# Refining a minibinder against a Crp/Fnr family regulator

The target is a Crp/Fnr family transcriptional regulator from Pseudomonadota: MDQDLKAVHKAPLFSGLFPEELERLLAHARRRTLKAHETLFAEGDKARAFYFIVEGSVRLYRLSPQGDEKVIEILMAGQTFGEAVVFLGGHYPVYAATLSDAALVEIPTDDFVRVLKANGEIALRMLAGISMRLHQLINDVQALTLETAGQRVAGYLLDQCPADAHAADVHIQVHKNVVASRLGVKPETFSRVLATLRDLGLISVAGNDIHIADRARLVRWRDQAGPGSGS

The starting binder has 79 residues: SLERFISILFKLSEKFKKKPSGKKLSFEDFLMALIAYLSNAEKILRAFYKYLKFKNKNGDDDDDEDELDETLKFYAFFF

This is the structural model for those sequences.
Amino acid sequence: MDQDLKAVHKAPLFSGLFPEELERLLAHARRRTLKAHETLFAEGDKARAFYFIVEGSVRLYRLSPQGDEKVIEILMAGQTFGEAVVFLGGHYPVYAATLSDAALVEIPTDDFVRVLKANGEIALRMLAGISMRLHQLINDVQALTLETAGQRVAGYLLDQCPADAHAADVHIQVHKNVVASRLGVKPETFSRVLATLRDLGLISVAGNDIHIADRARLVRWRDQAGPGSGS
Amino acid sequence: SLERFISILFKLSEKFKKKPSGKKLSFEDFLMALIAYLSNAEKILRAFYKYLKFKNKNGDDDDDEDELDETLKFYAFFF
Repeated sequence: MDQDLKAVHKAPLFSGLFPEELERLLAHARRRTLKAHETLFAEGDKARAFYFIVEGSVRLYRLSPQGDEKVIEILMAGQTFGEAVVFLGGHYPVYAATLSDAALVEIPTDDFVRVLKANGEIALRMLAGISMRLHQLINDVQALTLETAGQRVAGYLLDQCPADAHAADVHIQVHKNVVASRLGVKPETFSRVLATLRDLGLISVAGNDIHIADRARLVRWRDQAGPGSGS
Repeated sequence: SLERFISILFKLSEKFKKKPSGKKLSFEDFLMALIAYLSNAEKILRAFYKYLKFKNKNGDDDDDEDELDETLKFYAFFF
């Protein structure tokens, strides 16, 4: 349980809490193990607990009128689920079942909510922690968007290069707004990517003329630009 | 897609404003609702981040956008 608490502490919902506060909130939490393909709860069941995934994976789903599973989300170790219904009260709006053998921390609603309502400072720290994780995630989305634009802009420049050239000059014949639109990026983003490539020494820019000093370096940069981009 | 994300956030805020009338809402009840709201917003944004990461690796795919829409609808529906 102490090792489980360290993992739970890293979840967005709990990451802003002091360890002692987390221990108080999870005093009645218990570890559960399930085999693959076991139902954890059904749509319509009263929500008496929420969960954190220690190991394995869980799917949230609904049933179509024909009885087919419509998967809403697949959750992995490190994630919580079911907490919104617990905080607001009510019944589970979906089924939950394991996809793999899984270990979960089950957090009963009643005691968890009682402790939070009696200790508003803990609730405020949870809000602060979630807000900080949202802020970080917004920054991550922005960074990923710029890396995507970088791949598109670099590809555009490389497509203008002769295939056998070590260095090349590219002249952008149309307005940058048109190029940006064709690449699915804003004009400001297009300009920002060019500035980034220039600052890295991958290109030189003079108005609409772009010099690529080493085509292979730009190719390698493009191919490695995405976060987690791999083979 | 950004427009869809913004639309979902507006839907969440509208549901907060349209709370059932007549019930007294303690400060603690309000904090619990805010925690639930922000937790779902984090899940929505994480689903969007995963979509962007997958799209960058594999290119555009209409099935990926449909999966994101279903995930967003689910979390927005809570409110």

The binder's second helix lies along a largely hydrophobic target surface, running from F87 past L127 and L137 to L144. Its third helix meets target I72, E73 and P93. Every structure and binding effect here is a computed estimate, plausible but unmeasured. Each round starts from the best design so far, called the working design.

## Round 1: M32F and L72Q

Binder M32 rests against target F87, V113 and L116, while binder L72 has no steady contact. With both swaps, the binder is predicted to bind less tightly, and neither is kept.

The variant cannot be placed reliably, so contacts offer no explanation. Glutamine might disturb the binder's own packing, but the swaps are not tested separately.

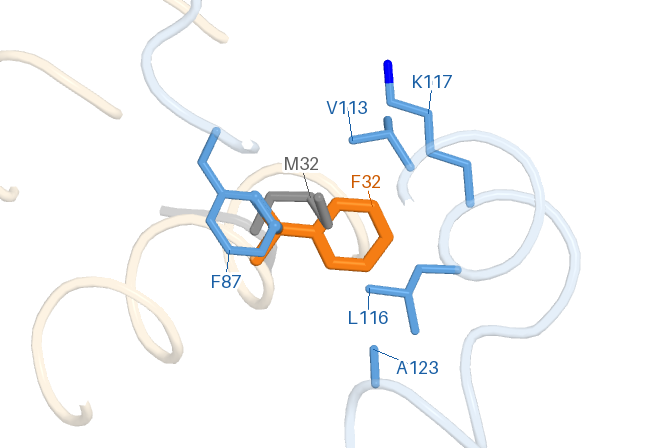
M32F near target F87, V113 and L116, with the old side chain gray, the new one orange and target residues blue. Only one of the repeated predictions is pictured each time, with dashes for its possible hydrogen bonds; the description keeps to bonds found in a majority of the models.

## Round 2: E28D and R46K

Binder E28 lies against target K117, and binder R46 grazes target P12, Q79 and L137. These swaps yield a looser predicted binder and are discarded.

No dependable pose emerges. Both swaps preserve charge, so side-chain reach or shape may matter at one or both positions.

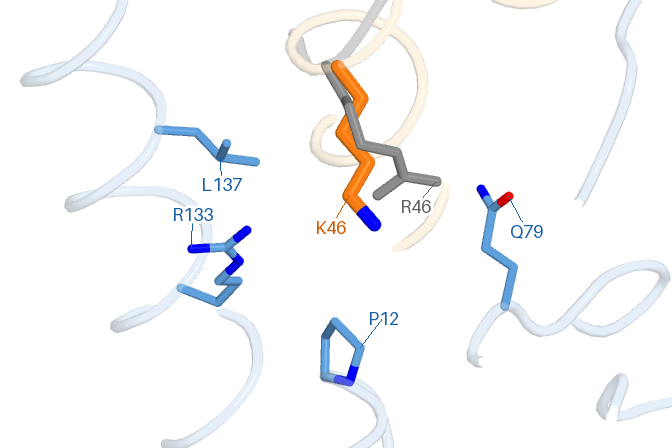
R46K beside target P12, Q79, R133 and L137.

## Round 3: F48V and F78Y

Binder F48 touches target V141, and binder F78 covers target A84, V85 and P93. Set against the working design, the variant is predicted to be equivalent, so it is not adopted.

V48 only brushes target V141, Y78 retains target V85 and P93, and binder Y49 loses target L137. The contacts given up seem dispensable.

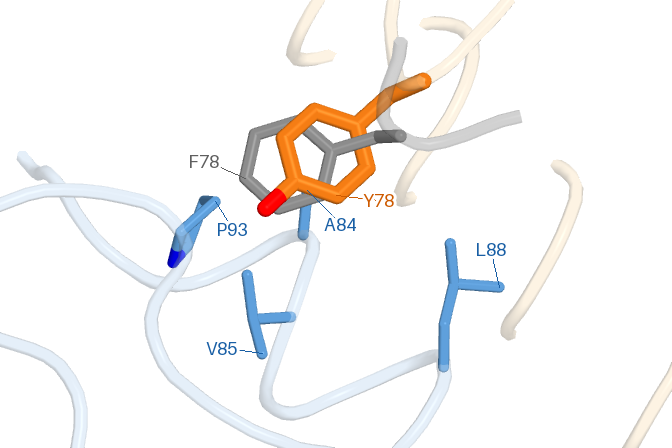
F78Y with target A84, V85, L88 and P93.

## Round 4: L31M and E42D

Binder L31 sits against target A123 and L124, and binder E42 against target P12. With these swaps, the modelled binder appears to hold less tightly, and the working design stands.

Its placement is uncertain. Methionine's flexibility or aspartate's shorter reach could be responsible.

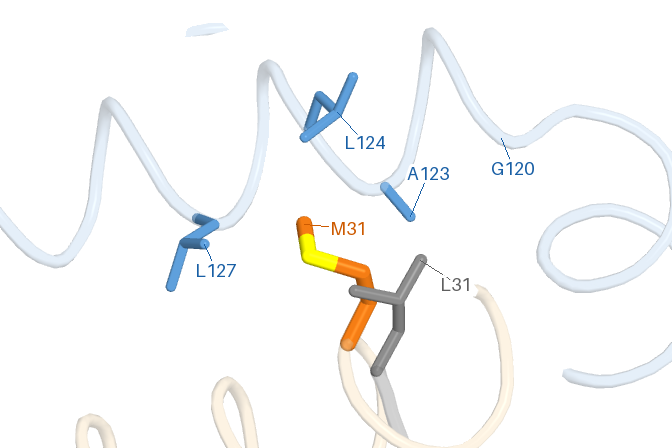
L31M near target A123, L124 and L127.

## Round 5: A36E and R46K

Binder A36 nestles among target A84, F87 and L88, while binder R46 skims target P12, Q79 and L137. Applying the pair loosens predicted binding, and it is dropped.

The new contacts are unresolved. A charged glutamate plausibly suits alanine's snug, nonpolar site poorly, although R46K, shared with round 2, may contribute.

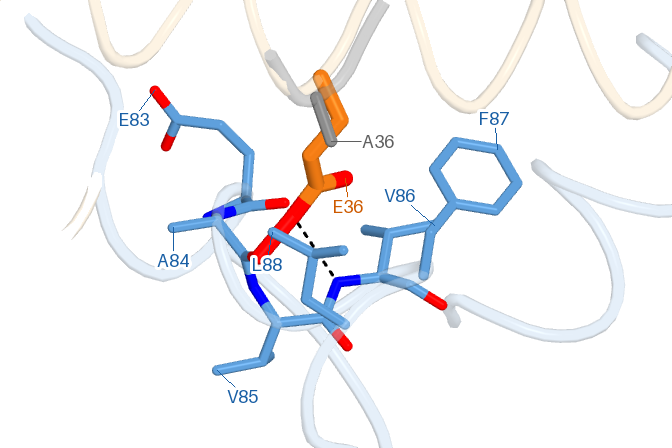
A36E among target E83, A84, F87 and L88.

## Round 6: L52N and K55M

Binder L52 touches target L144, and binder K55 sits near the similarly charged target R152. The variant is computed to bind more weakly than the working design and is set aside.

No trustworthy pose results. Removing a charge repulsion ought to help, so losing leucine's hydrophobic contact is the likelier cost.

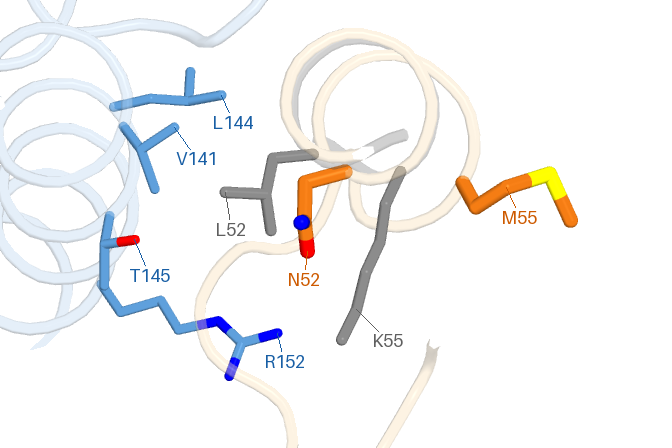
L52N and K55M near target L144 and R152.

## Round 7: L45K and L52F

Binder L45 meets target L137, I138 and V141, and binder L52 meets target L144. With both swaps, the binder is expected to bind less tightly, so both leucines stay.

The variant's position is in doubt. Lysine may bury a charge in a hydrophobic patch, or phenylalanine may fit poorly.

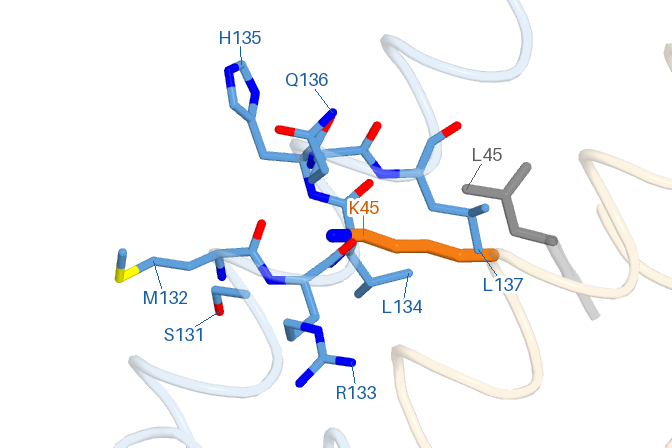
L45K, laid onto the earlier design's pose, near target R133, L134 and L137.

## Round 8: I35K and Y49L

Binder I35 contacts target F87, A123, M126 and L127, while binder Y49 spans target L137, D140, V141 and L144. Together the swaps yield a looser predicted binder and are rejected.

Without a reliable pose, chemistry is the only guide: burying lysine is probably costly, and leucine may not cover the surface that tyrosine does.

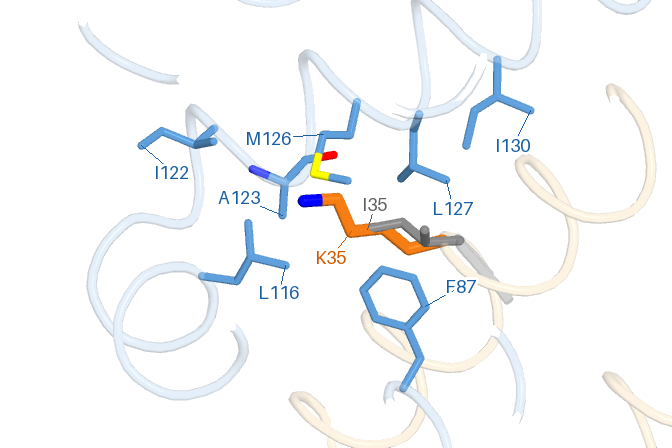
I35K, overlaid on the earlier design's pose, among target F87, A123, M126 and L127.

## Round 9: F48E and N56F

Binder F48 touches target V141, and binder N56 hydrogen-bonds to target T148. The variant is an equivalent binder in the prediction, leaving the working design unchanged.

E48 makes no steady contact, and F56 trades the hydrogen bond for packing against target T148 and P227. Binder Y49 loses target L137, and binder K55 no longer sits near target R152. Gains and losses may cancel.

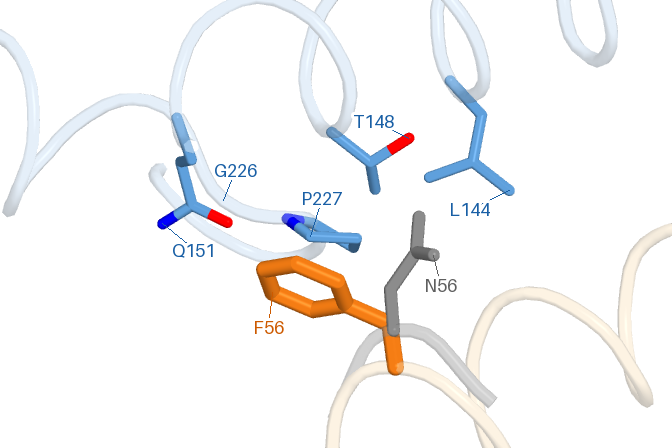
N56F near target T148, Q151 and P227.

## Round 10: M32I and L34F

Binder M32 contacts target F87, V113 and L116, and binder L34 contacts target L127. With these swaps, predicted binding is about as tight, and neither is retained.

I32 exchanges target V113 for K117, F34 still meets target L127, and binder A36 loses target L88. Both swapped positions seem to accept other hydrophobic shapes.

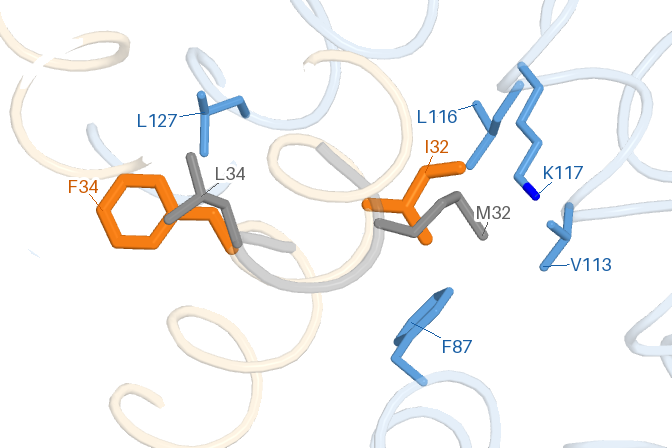
M32I and L34F with target F87, L116, K117 and L127.

## Round 11: I35L and L45V

Binder I35 lies against target F87, A123, M126 and L127, and binder L45 against target L137, I138 and V141. The pair yields a tighter predicted binder, which becomes the working design.

L35 gives up target A123, and V45 exchanges target V141 for L134. Binder L31, M32 and A41 lose target L124, V113 and L134, respectively. The contacts do not clearly explain the gain, though one or both new shapes may seat the helix better while keeping these sites nonpolar.

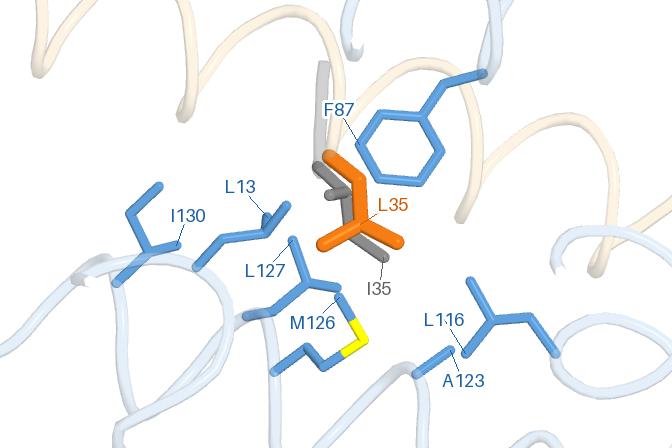
I35L among target F87, A123, M126 and L127.

## Round 12: M32F and E42F

Binder M32 now touches target F87, L116 and K117, and binder E42 touches target P12, I130 and L137. Set against the working design, the variant is a stronger predicted binder and replaces it.

F32 adds target V113, and F42 adds target R133 and L134. Broader packing may outweigh what the binder loses: D29's salt bridge to target K117, S39's hydrogen bond to target E83 and L31's contact with target A123. M32F also appears in round 1, so that setback probably reflects L72Q or the different surrounding residues.

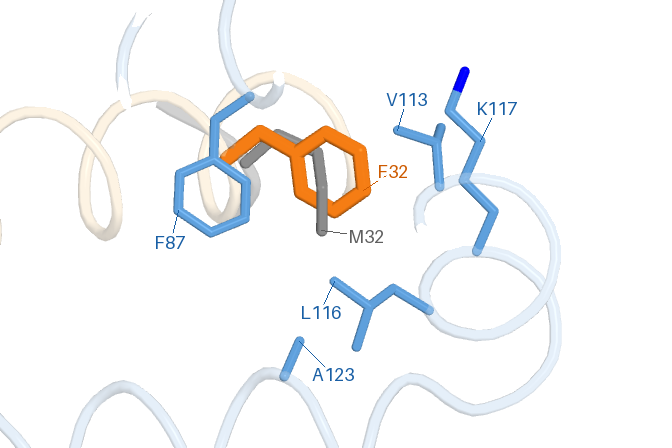
M32F beside target F87, V113, L116 and K117.

## Round 13: P20V and T71I

Binder P20, in the first helix, has no steady target contact. Binder T71 hydrogen-bonds to the backbone of target I72 and touches target E73. With both swaps, the binder is predicted to bind more tightly, and both carry forward.

V20 also lacks steady contact, I71 keeps only target E73, and binder F78 loses target L88. These contacts leave the gain unexplained, but removing proline may steady the first helix.

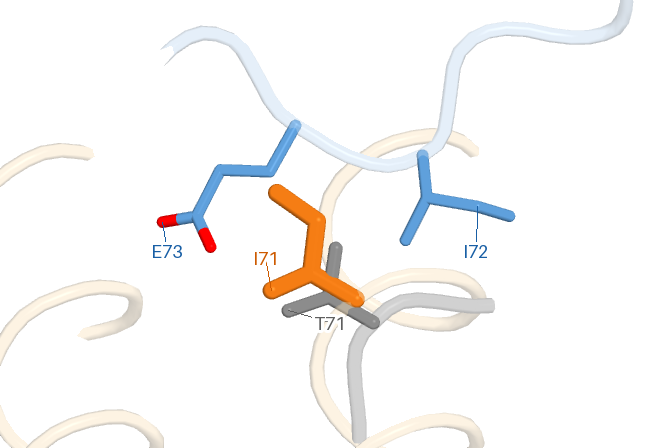
T71I next to target I72 and E73.

## Round 14: A33V and K43L

Binder A33 grazes target L88, while binder K43 forms a salt bridge with target E83 and a hydrogen bond to the backbone of target T80. The swaps yield about the same predicted binding and are not kept.

V33 still grazes target L88, and L43 merely brushes target E83 and A84. Binder F27, L31 and F42 gain hydrophobic contacts as binder A36, R46 and I71 lose contacts. The new packing may offset the missing polar bonds.

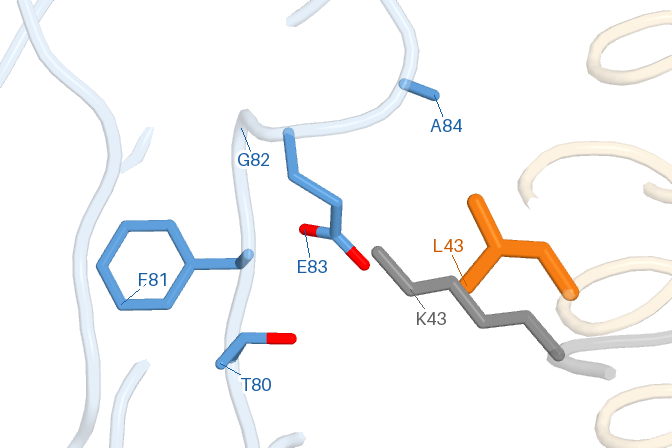
K43L near target T80, E83 and A84.

## Round 15: F77D and F78N

Binder F77 has no steady target contact, and binder F78 covers target A84, V85 and P93. Compared with the working design, the variant is predicted to bind more strongly and is adopted.

D77 makes no steady contact either, N78 retains only target P93, and binder K19 now reaches target L88. A more polar helix end may let the binder settle differently, though the contacts alone do not establish a cause.

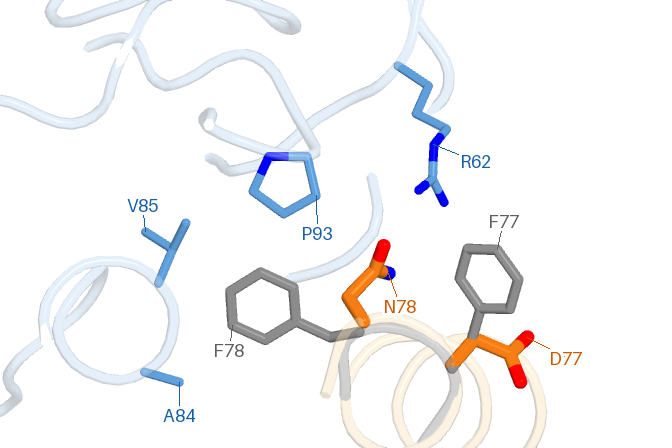
F78N and F77D with target R62, A84, V85 and P93.

## The final design

The best design carries P20V, M32F, I35L, E42F, L45V, T71I, F77D and F78N. It has a confidently modelled interface and is predicted to bind far better than the starting binder.

Its sequence is: SLERFISILFKLSEKFKKKVSGKKLSFEDFLFALLAYLSNAFKIVRAFYKYLKFKNKNGDDDDDEDELDEILKFYADNF

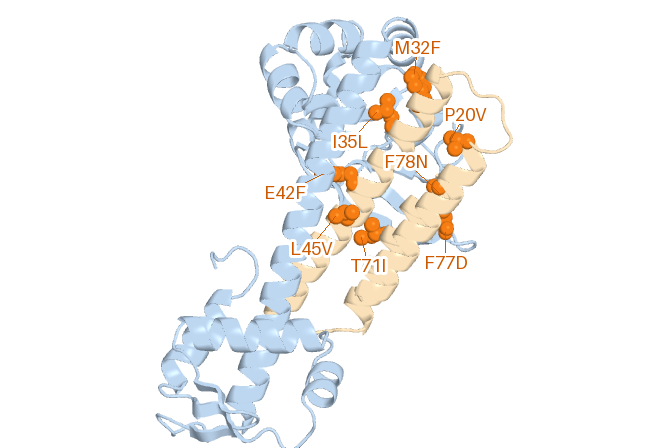
The final complex, with the target pale blue, the binder pale orange and side chains that differ from the start as orange spheres.

## What this target wants

The predictions favor a long hydrophobic face on the binder's second helix. Binder F32, L35 and a small A36 gather around target F87, while binder L31, L34 and L38 cover target L124, L127 and I130. An aromatic F42 and a compact V45 meet target L134 and L137, and binder Y49 and L52 extend the face to target L144. Because the swaps come in pairs, preferences at individual positions remain inferences.

In the binder's third helix, F74 covers target I72, P93 and V94, Y75 hydrogen-bonds to target E73, and E70 pairs with target K70. Polar residues are favored at binder positions 77 and 78, as is valine at 20 together with isoleucine at 71. Binder positions 43, 48 and 56 appear more forgiving.

The predictions disfavor pairs that put a charge at binder position 35, 36 or 45, or that replace L52. Even conservative pairs, E28D with R46K and L31M with E42D, weaken predicted binding, which suggests that this surface is sensitive to side-chain shape as well as charge.